# Walking a minibinder across the surface of a tRNA adenosine deaminase

## The starting design and how it sits

The target is tRNA(adenine(34)) deaminase from Bacillota, an enzyme that converts adenosine to inosine at the wobble position of tRNA. The sequence used here may be one domain of it.

Target sequence: MNDQEFMGYAIEEAKKAEALGEVPIGAIIVYQGDIIASAFNLREKLQTTSSHAEMLAIDKANETMGSWRLEDCTLYVTLEPCPMCAGAILQSRIARVVYGANDPKAGCAGRYLTY

The binder is a minibinder, a small single-chain protein of strands and helices.

Starting design: GLMFVVERRPDPNDPNKDMFILHIFRFRNGREEEFAISATKSEPDADVRRRFNRILARFSERERAPVRRAFFMRMFLVRPQ

Backbone model:
């Protein structure tokens, strides 16, 4: 499975956030070709500053791996990480991050990565 | 549309140090284009920026802001050693 296919799974997570009225951000973490964590934005539902898709995915991956280190993992996230999430990515030692940019002139297709 | 891959891997000239690689994938007209820039810690910043500026020139004005931010993102994902 390539990066575009994995990003498709992160986009499906983003749709779950959208269905709850959240900003439509989704994230997954992949280790050795397997999705080990999936999460979507829950900031409004949980009323916590840190409940971004990336933060929740990192926490779940830490739990699954039994380690704070995610050195051999790839994070897929549907939008550019904010400074908080970028800091968490650095601290978790994630070696590879894949993310998309919305094209503001692409209409609805620009909310998700367009191939 | 644009997809960015930011990765850190061992510097081939010093395995105790890291290098960063930015891949930029542009999808348009049914085609995929890839642009890549790598930097080791030993390279002068000016050389890396010159290579990046040549890549940046290949993008439209609308595309350049997210491409610049992706290049900046390397500062958050590659820790100096």
């Amino acid at each position: 499975m390539n990066d575009q296919e994995f990003m498709g799974y992160a986009i499906e997570e983003a749709k779950k956030a959208e269905a709850l009225g959240e900003v439509p951000i989704g994230a997954i973490i992949v280790y050795q070709g397997d999705i080990i964590a999936s999460a979507f934005n829950l900031r409004e539902k949980l009323q916590t500053t840190s409940s971004h898709a990336e933060m929740l995915a990192i926490d779940k991956a830490n739990e699954t791996m039994g380690s704070w280190r995610l050195e051999d993992c790839t994070l897929y996230v549907t939008l550019e990480p904010c400074p908080m999430c970028a800091g968490a990515i650095l601290q978790s030692r994630i070696a590879r991050v894949v993310y998309g940019a919305n094209d503001p002139k692409a209409g609805c297709a620009g909310r998700y990565l367009t191939y | 549309g644009l997809m960015f891959v930011v990765e850190r891997r061992p510097d081939p000239n010093d395995p105790n140090k890291d290098m960063f690689i930015l891949h930029i994938f542009r999808f348009r007209n049914g085609r995929e284009e890839e642009f890549a820039i790598s930097a080791t810690k030993s390279e002068p910043d000016a050389d890396v920026r010159r290579r990046f500026n040549r890549i940046l020139a290949r993008f439209s004005e609308r595309e350049r802001a997210p491409v610049r931010r992706a290049f900046f993102m390397r500062m958050f994902l590659v820790r100096p050693q």

In the modelled complex, the binder's first strand lies along a target strand. The backbones of binder residues Leu2, Phe4, Val6 and Arg8 hydrogen-bond with target residues Ala101, Tyr99, Val97 and Ala95. Between them, Met3 and Val5 rest their side chains on target Val98, and Glu7 forms a salt bridge with target Arg96. On the second and third strands, Phe27 covers target Gln4 and Tyr115, while Glu32 hydrogen-bonds to Gln4. The binder's second helix adds Arg69, in a salt bridge with target Glu80, along with Phe76 against Ala86 and Leu77 against Val97.

Both the structures and the outcomes below are computer predictions; no binding has been measured. Each trial changes the best design so far, called the reference, and a change is kept only if the prediction improves.

## Trial 1: V5W/E32S

This trial changed two strand residues. Val5 lay against target Arg96 and Val98, and Glu32 hydrogen-bonded to target Gln4. Tryptophan is far bulkier than valine, and serine is shorter than glutamate and uncharged.

Predicted affinity was much lower, so the reference stayed as it was. The model could not place the changed binder reliably, so there are no new contacts to interpret. Crowding by Trp5 is one plausible cause, but the two changes were not separated.

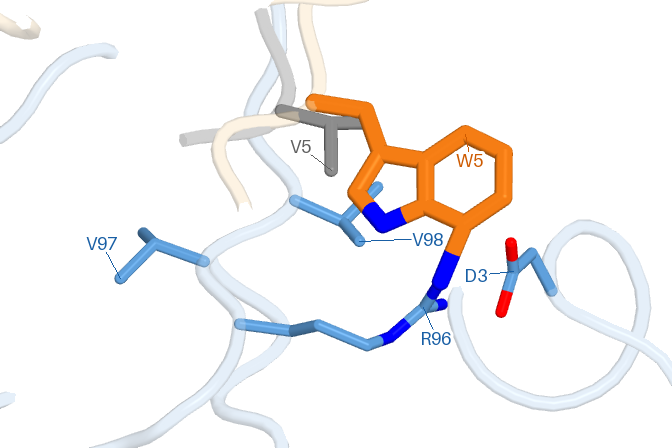
V5W in close-up, with the old side chain in gray, the new one in orange and target residues Asp3, Arg96, Val97 and Val98 in blue. In every panel, a dashed line is a polar contact in that particular model; some don't hold up in repeat predictions, and the text doesn't count them.

## Trial 2: F4M/F27P

Phe4, on the first strand, paired with target Tyr99 through its backbone and covered it with its ring. Phe27, on the second strand, sat against target Gln4 and Tyr115. The changes put methionine at 4 and proline at 27.

The pair was predicted to destabilize the complex severely, and neither change was kept. Met4 held both of Phe4's contacts, but Pro27 had no lasting contact with the target. The binder shifted, and the hydrogen bonds from Glu32 to Gln4 and from Arg8 to the backbone of Arg93 were lost. Proline fits poorly within a strand, so Pro27 is the likelier culprit, though this trial cannot prove it.

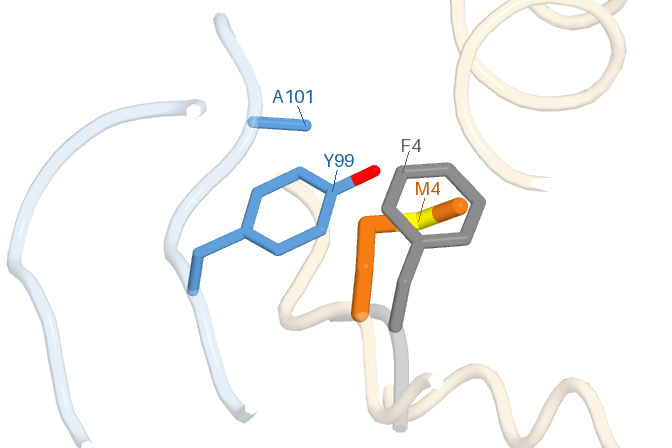
F4M in close-up, with target residues Tyr99 and Ala101.

## Trial 3: L2I/E32I

Leu2 begins the paired strand, its backbone hydrogen-bonded with target Ala101. Glu32 again offered its hydrogen bond to target Gln4. Both became isoleucine.

Predicted affinity was lower, and the reference did not change. Ile2 kept the backbone bond, while Ile32 only grazed Gln4. Small gains appeared elsewhere, with Pro66 touching target Ala101 and Met73 touching Ala86. The likely cost was at position 32, where a greasy side chain cannot hydrogen-bond to glutamine.

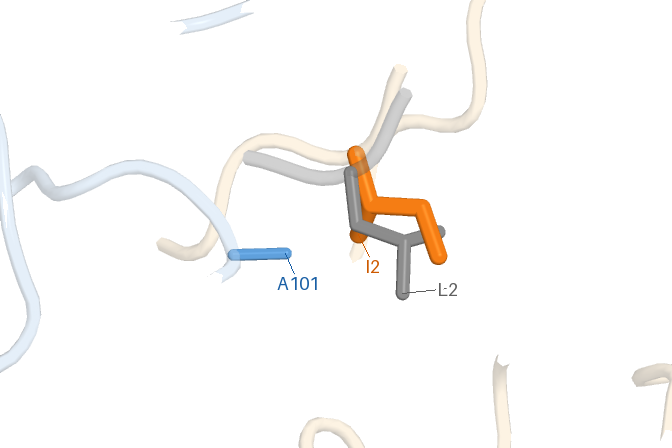
L2I in close-up, with target residue Ala101.

## Trial 4: R62A

Arg62, on the second helix, lay at the edge of the interface, with only a glancing contact to target Asp103. Alanine removes both the length and the charge of that side chain.

Predicted affinity was higher, and R62A entered the reference. Ala62 itself touched nothing on the target, while the binder's Val78 now met target Ala95. The contacts explain little of the gain; perhaps a long, charged side chain was simply poorly satisfied here.

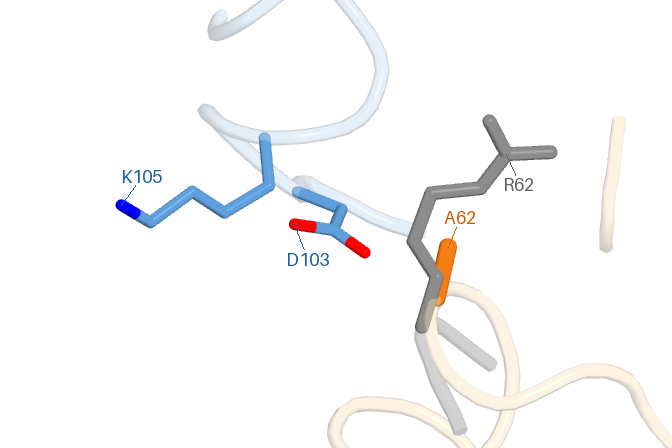
R62A in close-up, with target residues Asp103 and Lys105.

## Trial 5: D47E/A62R

This trial put arginine back at position 62, where alanine had no target contact. It also lengthened Asp47, a first-helix residue away from the target, to glutamate.

The double change was predicted to destabilize the complex, so Ala62 and Asp47 remained. Glu47 still touched nothing. Arg62 now lay against target Lys105, and Met3 lost its contact with target Leu113. Two positive charges side by side repel, which probably counts against arginine here and agrees with the previous trial.

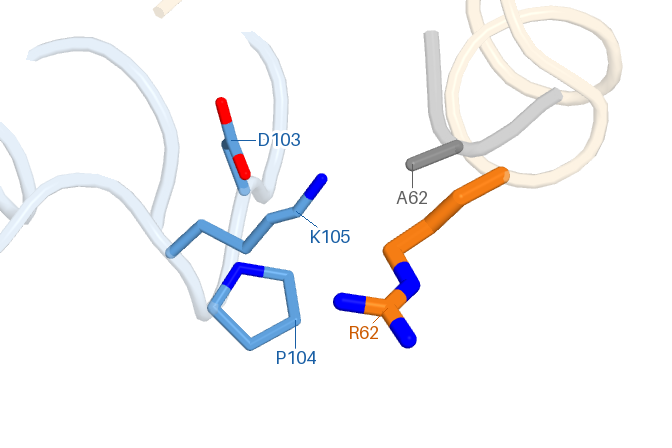
A62R in close-up, with target residues Asp103, Pro104 and Lys105.

## Trial 6: A70G

Ala70 sits in the second helix, next to Arg69, and made only slight contact with target Tyr99. Glycine removes its single methyl group.

For so small a change the effect was large: predicted affinity fell steeply, and the reference kept Ala70. Gly70 just reached target Glu80, while contacts were lost at Met3, Arg8 and Leu77, with target Met7, Ala95 and Pro81 respectively. Glycine makes helices more flexible, so the helix may have been held less firmly against the target.

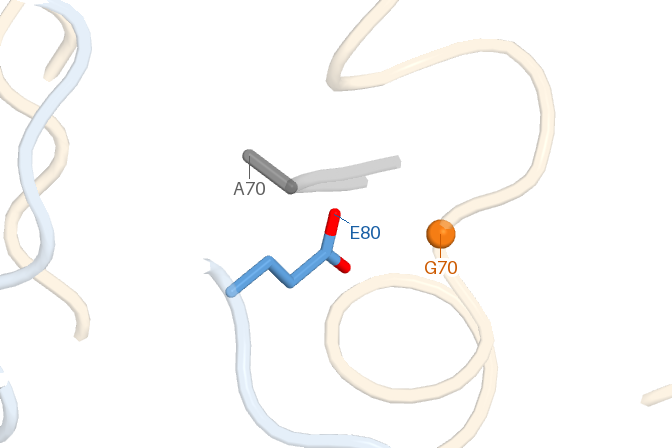
A70G in close-up, the old binder laid onto the new pose, with target residue Glu80.

## Trial 7: M3V/R79L

Met3, on the first strand, reached target Met7, Val98 and Leu113. Arg79, near the end of the second helix, lay along target Leu90. Valine shortened the first, and leucine took the charge from the second.

The combination was predicted to bind much more weakly and was dropped. Val3 made only light contact with target Val98, Tyr99 and Gly100, and Leu79 made none that lasted. Phe27 and Glu32 also lost their contacts with Gln4, and Arg8 its contact with Ala95. Valine is probably too short to fill methionine's place, but the loss at Arg79 may matter as well.

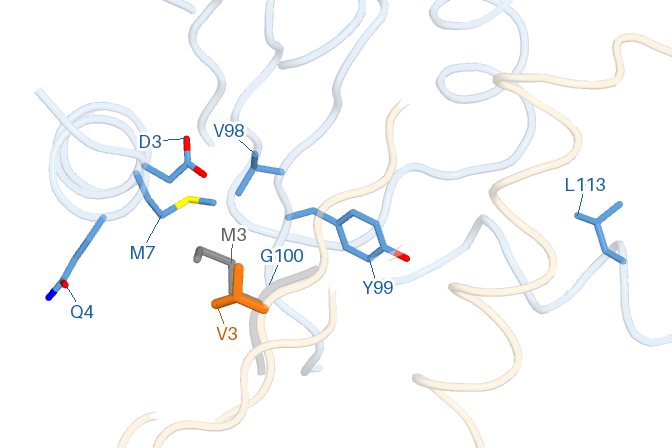
M3V in close-up, with target residues Asp3, Gln4, Met7, Val98, Tyr99, Gly100 and Leu113.

## Trial 8: M73L/P80N

Met73, on the second helix, made faint contacts with target Glu80, Pro81 and Ala86. Pro80, at the helix's far end, had none. They became leucine and asparagine.

The pair was predicted to stabilize the complex, and both changes joined the reference. Leu73 settled against target Pro81 and Tyr99, and Asn80 lightly met Leu90. On the first strand, Met3 traded Met7 and Leu113 for Asp3 and Tyr115, Val5 let go of Arg96, and Arg8 now hydrogen-bonded to the backbone of Leu90. The compact, greasy leucine seems well suited to Pro81 and Tyr99, but the gain belongs to the pair.

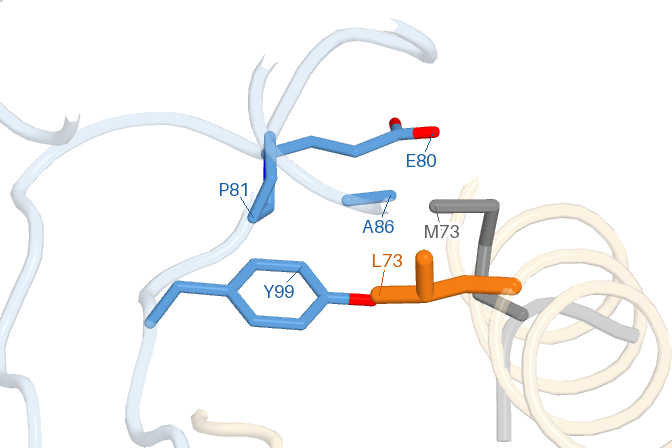
M73L in close-up, with target residues Glu80, Pro81, Ala86 and Tyr99.

## Trial 9: R28E

Arg28, on the second strand, had no contact with the target. Glutamate reverses its charge.

Predicted affinity was essentially unchanged, so the reference kept Arg28. Glu28 did not touch the target either, which probably explains why even a reversed charge made so little difference.

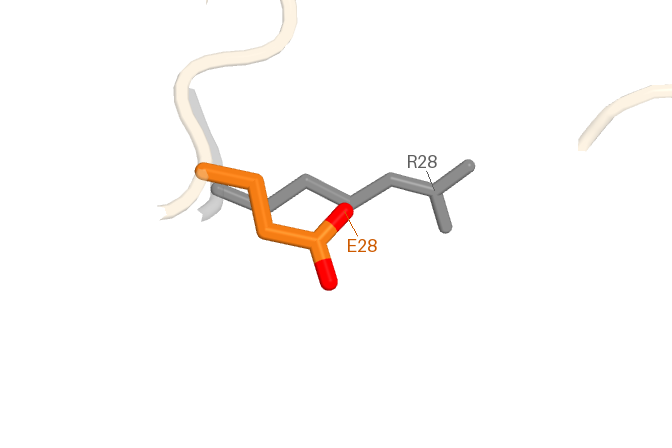
R28E in close-up, with no target residue near enough to be drawn.

## Trial 10: V6I/L77F

Val6 paired with target Val97 through its backbone. Leu77, on the second helix, covered target Ala86 and Leu90. Both changes enlarge a hydrophobic side chain, to isoleucine and phenylalanine.

Predicted affinity rose, and both changes were carried forward. Ile6 kept the backbone pairing. Phe77 held Ala86 and Leu90 and added Ile89 and Val97, while neighboring Phe76 reached Gly87. The broader ring at 77 probably buries more of this greasy patch, though Ile6 may share the credit.

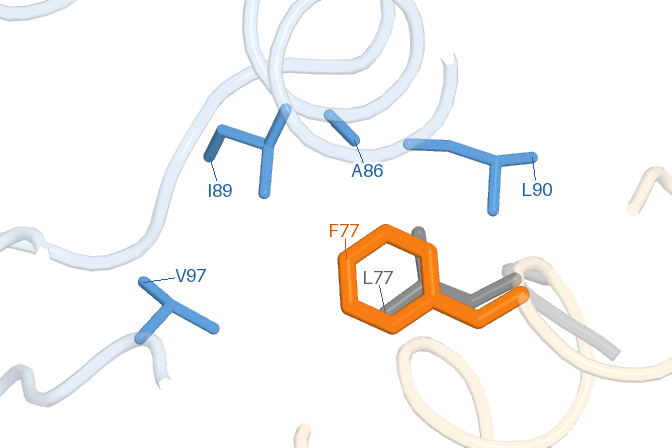
L77F in close-up, with target residues Ala86, Ile89, Leu90 and Val97.

## Trial 11: F20E

Phe20, on the second strand, rested on target Leu90. Glutamate replaces the ring with a negative charge.

The change was predicted to destabilize the complex strongly, and Phe20 stayed. Glu20 lost the target altogether. Arg8's side-chain hydrogen bond moved from the backbone of Leu90 to that of Arg93, and Glu7 regained its salt bridge with Arg96. Those polar gains did not compensate, probably because a charged group is a poor partner for leucine.

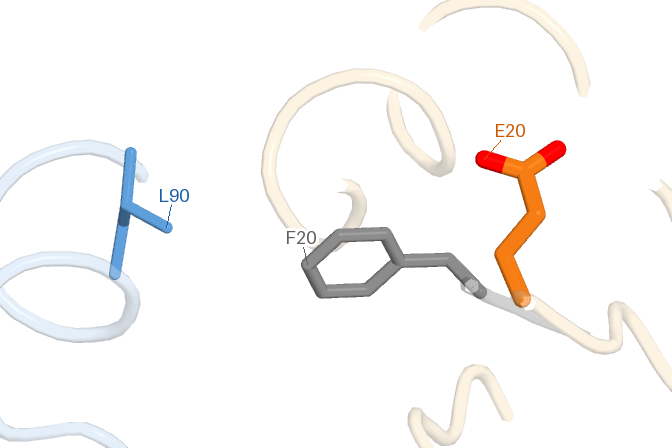
F20E in close-up, with target residue Leu90.

## Trial 12: R8W/F76L

Arg8 did several jobs: its backbone paired with target Ala95, its side chain hydrogen-bonded to the backbone of Leu90, and it lay along Arg93 despite their matching charges. Phe76 covered target Ala86 and Gly87. Tryptophan and leucine took their places.

Predicted affinity dropped sharply, and the reference was unchanged. Trp8 kept its hold on Ala95 but lost Leu90 and Arg93, and Leu76 only skimmed Leu90. Phe20, Leu73 and Phe77 each lost a contact too. Tryptophan lacks arginine's charge and reach, while leucine is smaller than phenylalanine; either could be to blame.

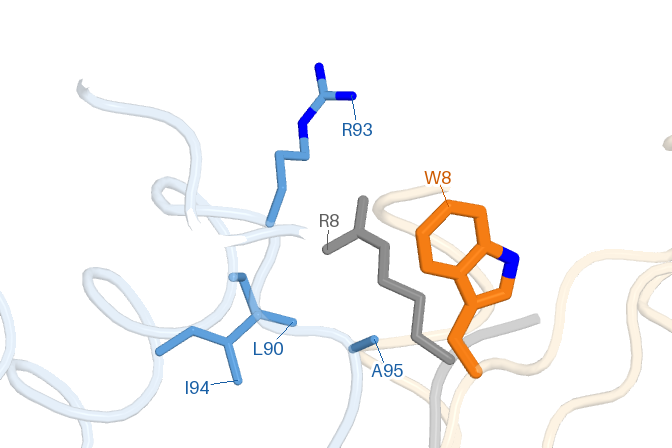
R8W in close-up, with target residues Leu90, Arg93, Ile94 and Ala95.

## Trial 13: F4L

Phe4 paired with target Tyr99 through its backbone and lay against Tyr99 and Ala101. Leucine keeps the greasy character but loses the ring.

The prediction hardly moved, and the reference kept Phe4. Leu4 preserved every one of those contacts, which suggests that this spot needs a sizeable hydrophobic side chain more than an aromatic one.

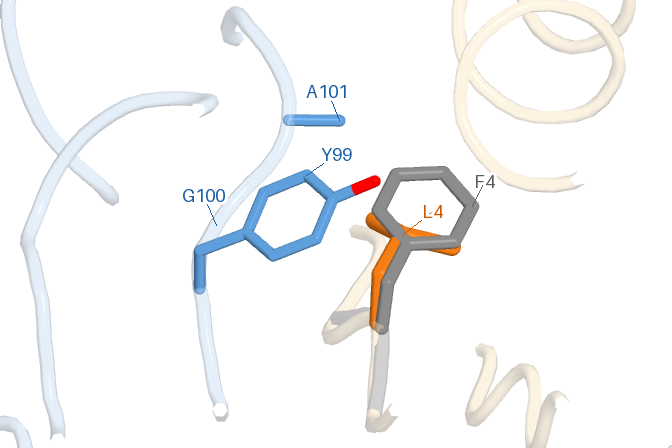
F4L in close-up, with target residues Tyr99, Gly100 and Ala101.

## Trial 14: M3Q/F76G

Met3 touched target Val98 and Tyr115, and Phe76 covered Ala86 and Gly87. Glutamine is similar in length to methionine but polar; glycine has no side chain to offer.

Predicted affinity was lower, and both original residues stayed. Gln3 kept Val98 but not Tyr115, and Gly76 touched nothing. Leu73 lost Pro81, and Phe77 lost Val97. Removing the whole ring at 76 is the more obvious damage, although the polar Gln3 may have contributed.

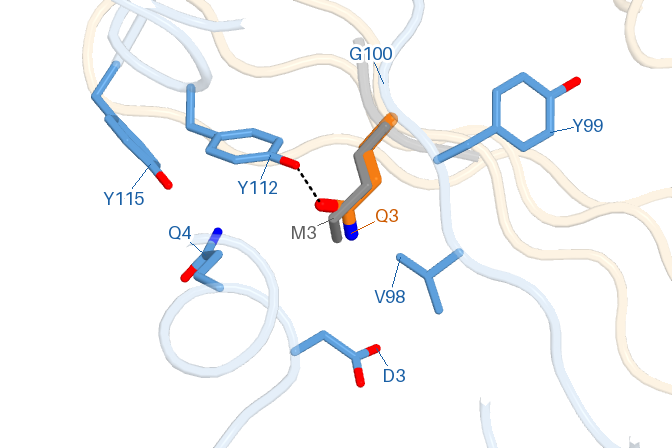
M3Q in close-up, with target residues Asp3, Gln4, Val98, Tyr99, Gly100, Tyr112 and Tyr115.

## Trial 15: F4D/F77W

Phe4 still lay on target Tyr99 and Ala101, and Phe77 on Ala86, Ile89, Leu90 and Val97. The changes brought a charged aspartate to the first site and a larger aromatic ring to the second.

The complex was predicted to be far less stable, so neither was adopted. Trp77 kept all of Phe77's contacts and added a hydrogen bond to the backbone of Ala86. Asp4 kept Tyr99 but lost Ala101. Suspicion therefore falls on the charge placed at a greasy site, though Trp77 is not cleared.

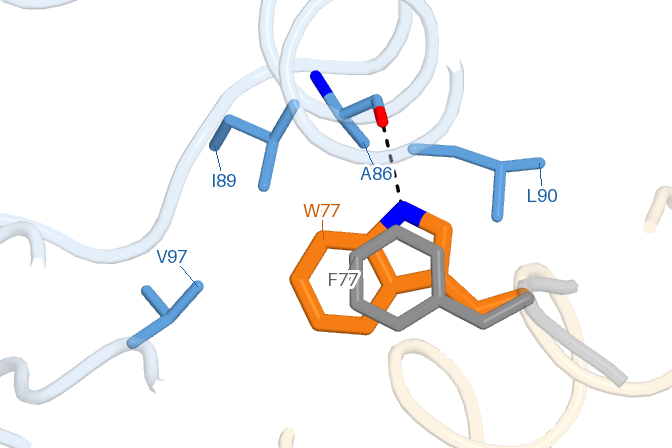
F77W in close-up, with target residues Ala86, Ile89, Leu90 and Val97.

## Trial 16: R8Q/A62I

Arg8 held target Leu90, Arg93 and Ala95 as before, and Ala62 had no target contact. Glutamine is shorter than arginine and neutral; isoleucine is larger than alanine and greasy.

Predicted affinity was much lower, and the reference kept Arg8 and Ala62. The model gave no trustworthy placement, so the new contacts are unknown. Glutamine, like tryptophan before it, lacks arginine's charge and reach, which may be the reason, but Ile62 could also have done harm.

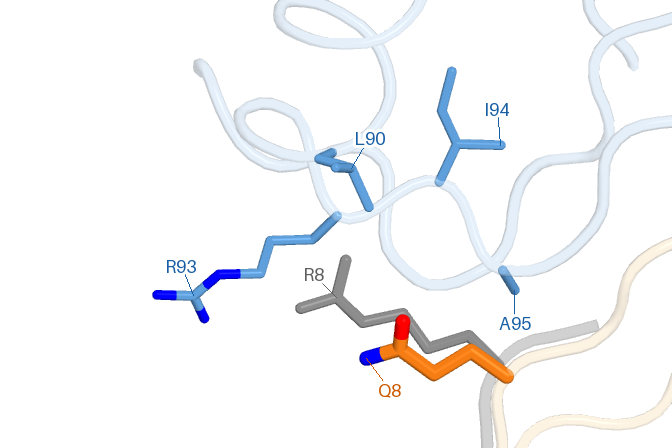
R8Q in close-up, with target residues Leu90, Arg93, Ile94 and Ala95.

## Trial 17: I6L/L73G

Ile6 paired with target Val97 through its backbone, and Leu73 lay against Pro81 and Tyr99. Leucine moves the branch point of the side chain at 6, and glycine strips the side chain from 73.

The pair was predicted to weaken binding greatly, and it was rejected. Leu6 kept its backbone bond, but Gly73 had no lasting contact, Phe20 came away from Leu90, and Phe77 from Val97. Losing the greasy side chain at 73 is the likelier cause, with Leu6 still a possible contributor.

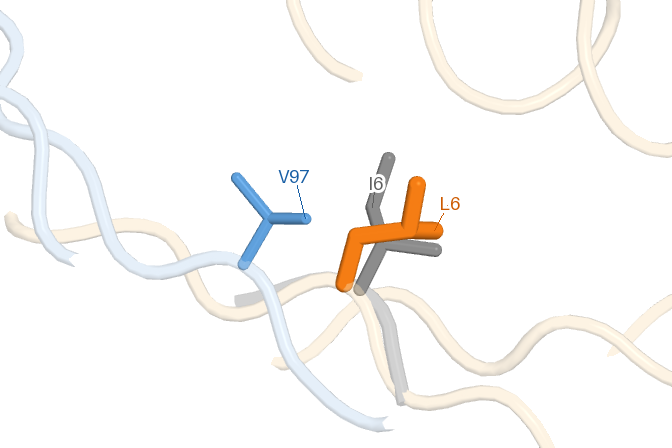
I6L in close-up, with target residue Val97.

## The best design

The best design is the reference that stood after Trial 10. It carries R62A, M73L, P80N, V6I and L77F, and its predicted affinity is far higher than that of the starting design.

Final design: GLMFVIERRPDPNDPNKDMFILHIFRFRNGREEEFAISATKSEPDADVRRRFNRILARFSEAERAPVRRAFFLRMFFVRNQ

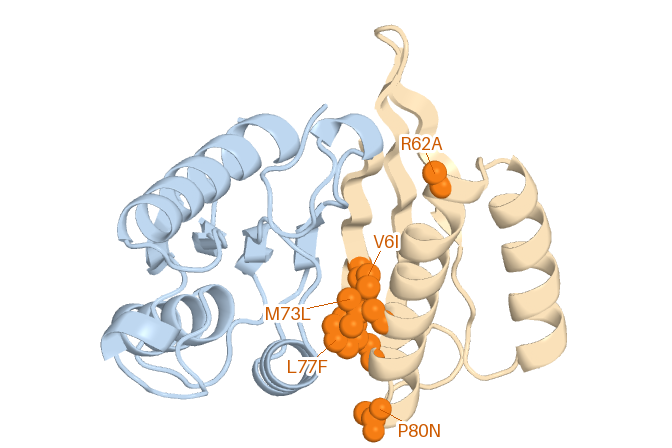
The whole final complex, target in pale blue and binder in pale orange, with the side chains that differ from the start shown as orange spheres.

## What this target wants from a binder

The predictions favor a first strand that pairs with target residues 95 to 101 through its backbone. Pairing alone is not enough, since several poor variants kept it. Position 4 wants a sizeable hydrophobic side chain: leucine matched phenylalanine, while aspartate appeared in a much weaker pair. Methionine looks best at position 3 and arginine at position 8, although every alternative there was tried alongside another change.

On the second helix, the predictions favor greasy side chains against the target's 86 to 90 stretch and nearby Pro81, Val97 and Tyr99. Leucine at 73 and phenylalanine at 76 and 77 fill these places, with the doubt that paired changes leave. Phe20 adds to the same patch from the second strand, and there the case against a charge is clear, because F20E was tested alone. Ala70 is best left in place, since glycine alone was costly. Arg69 keeps its salt bridge with Glu80 in the final model, but it was never varied.

At the rim, near Lys105, a small neutral residue at position 62 is favored over arginine. Position 28, clear of the target, tolerates even a reversed charge. The things to avoid are charges facing the greasy patch, lost side chains on the second helix and, probably, proline within the second strand.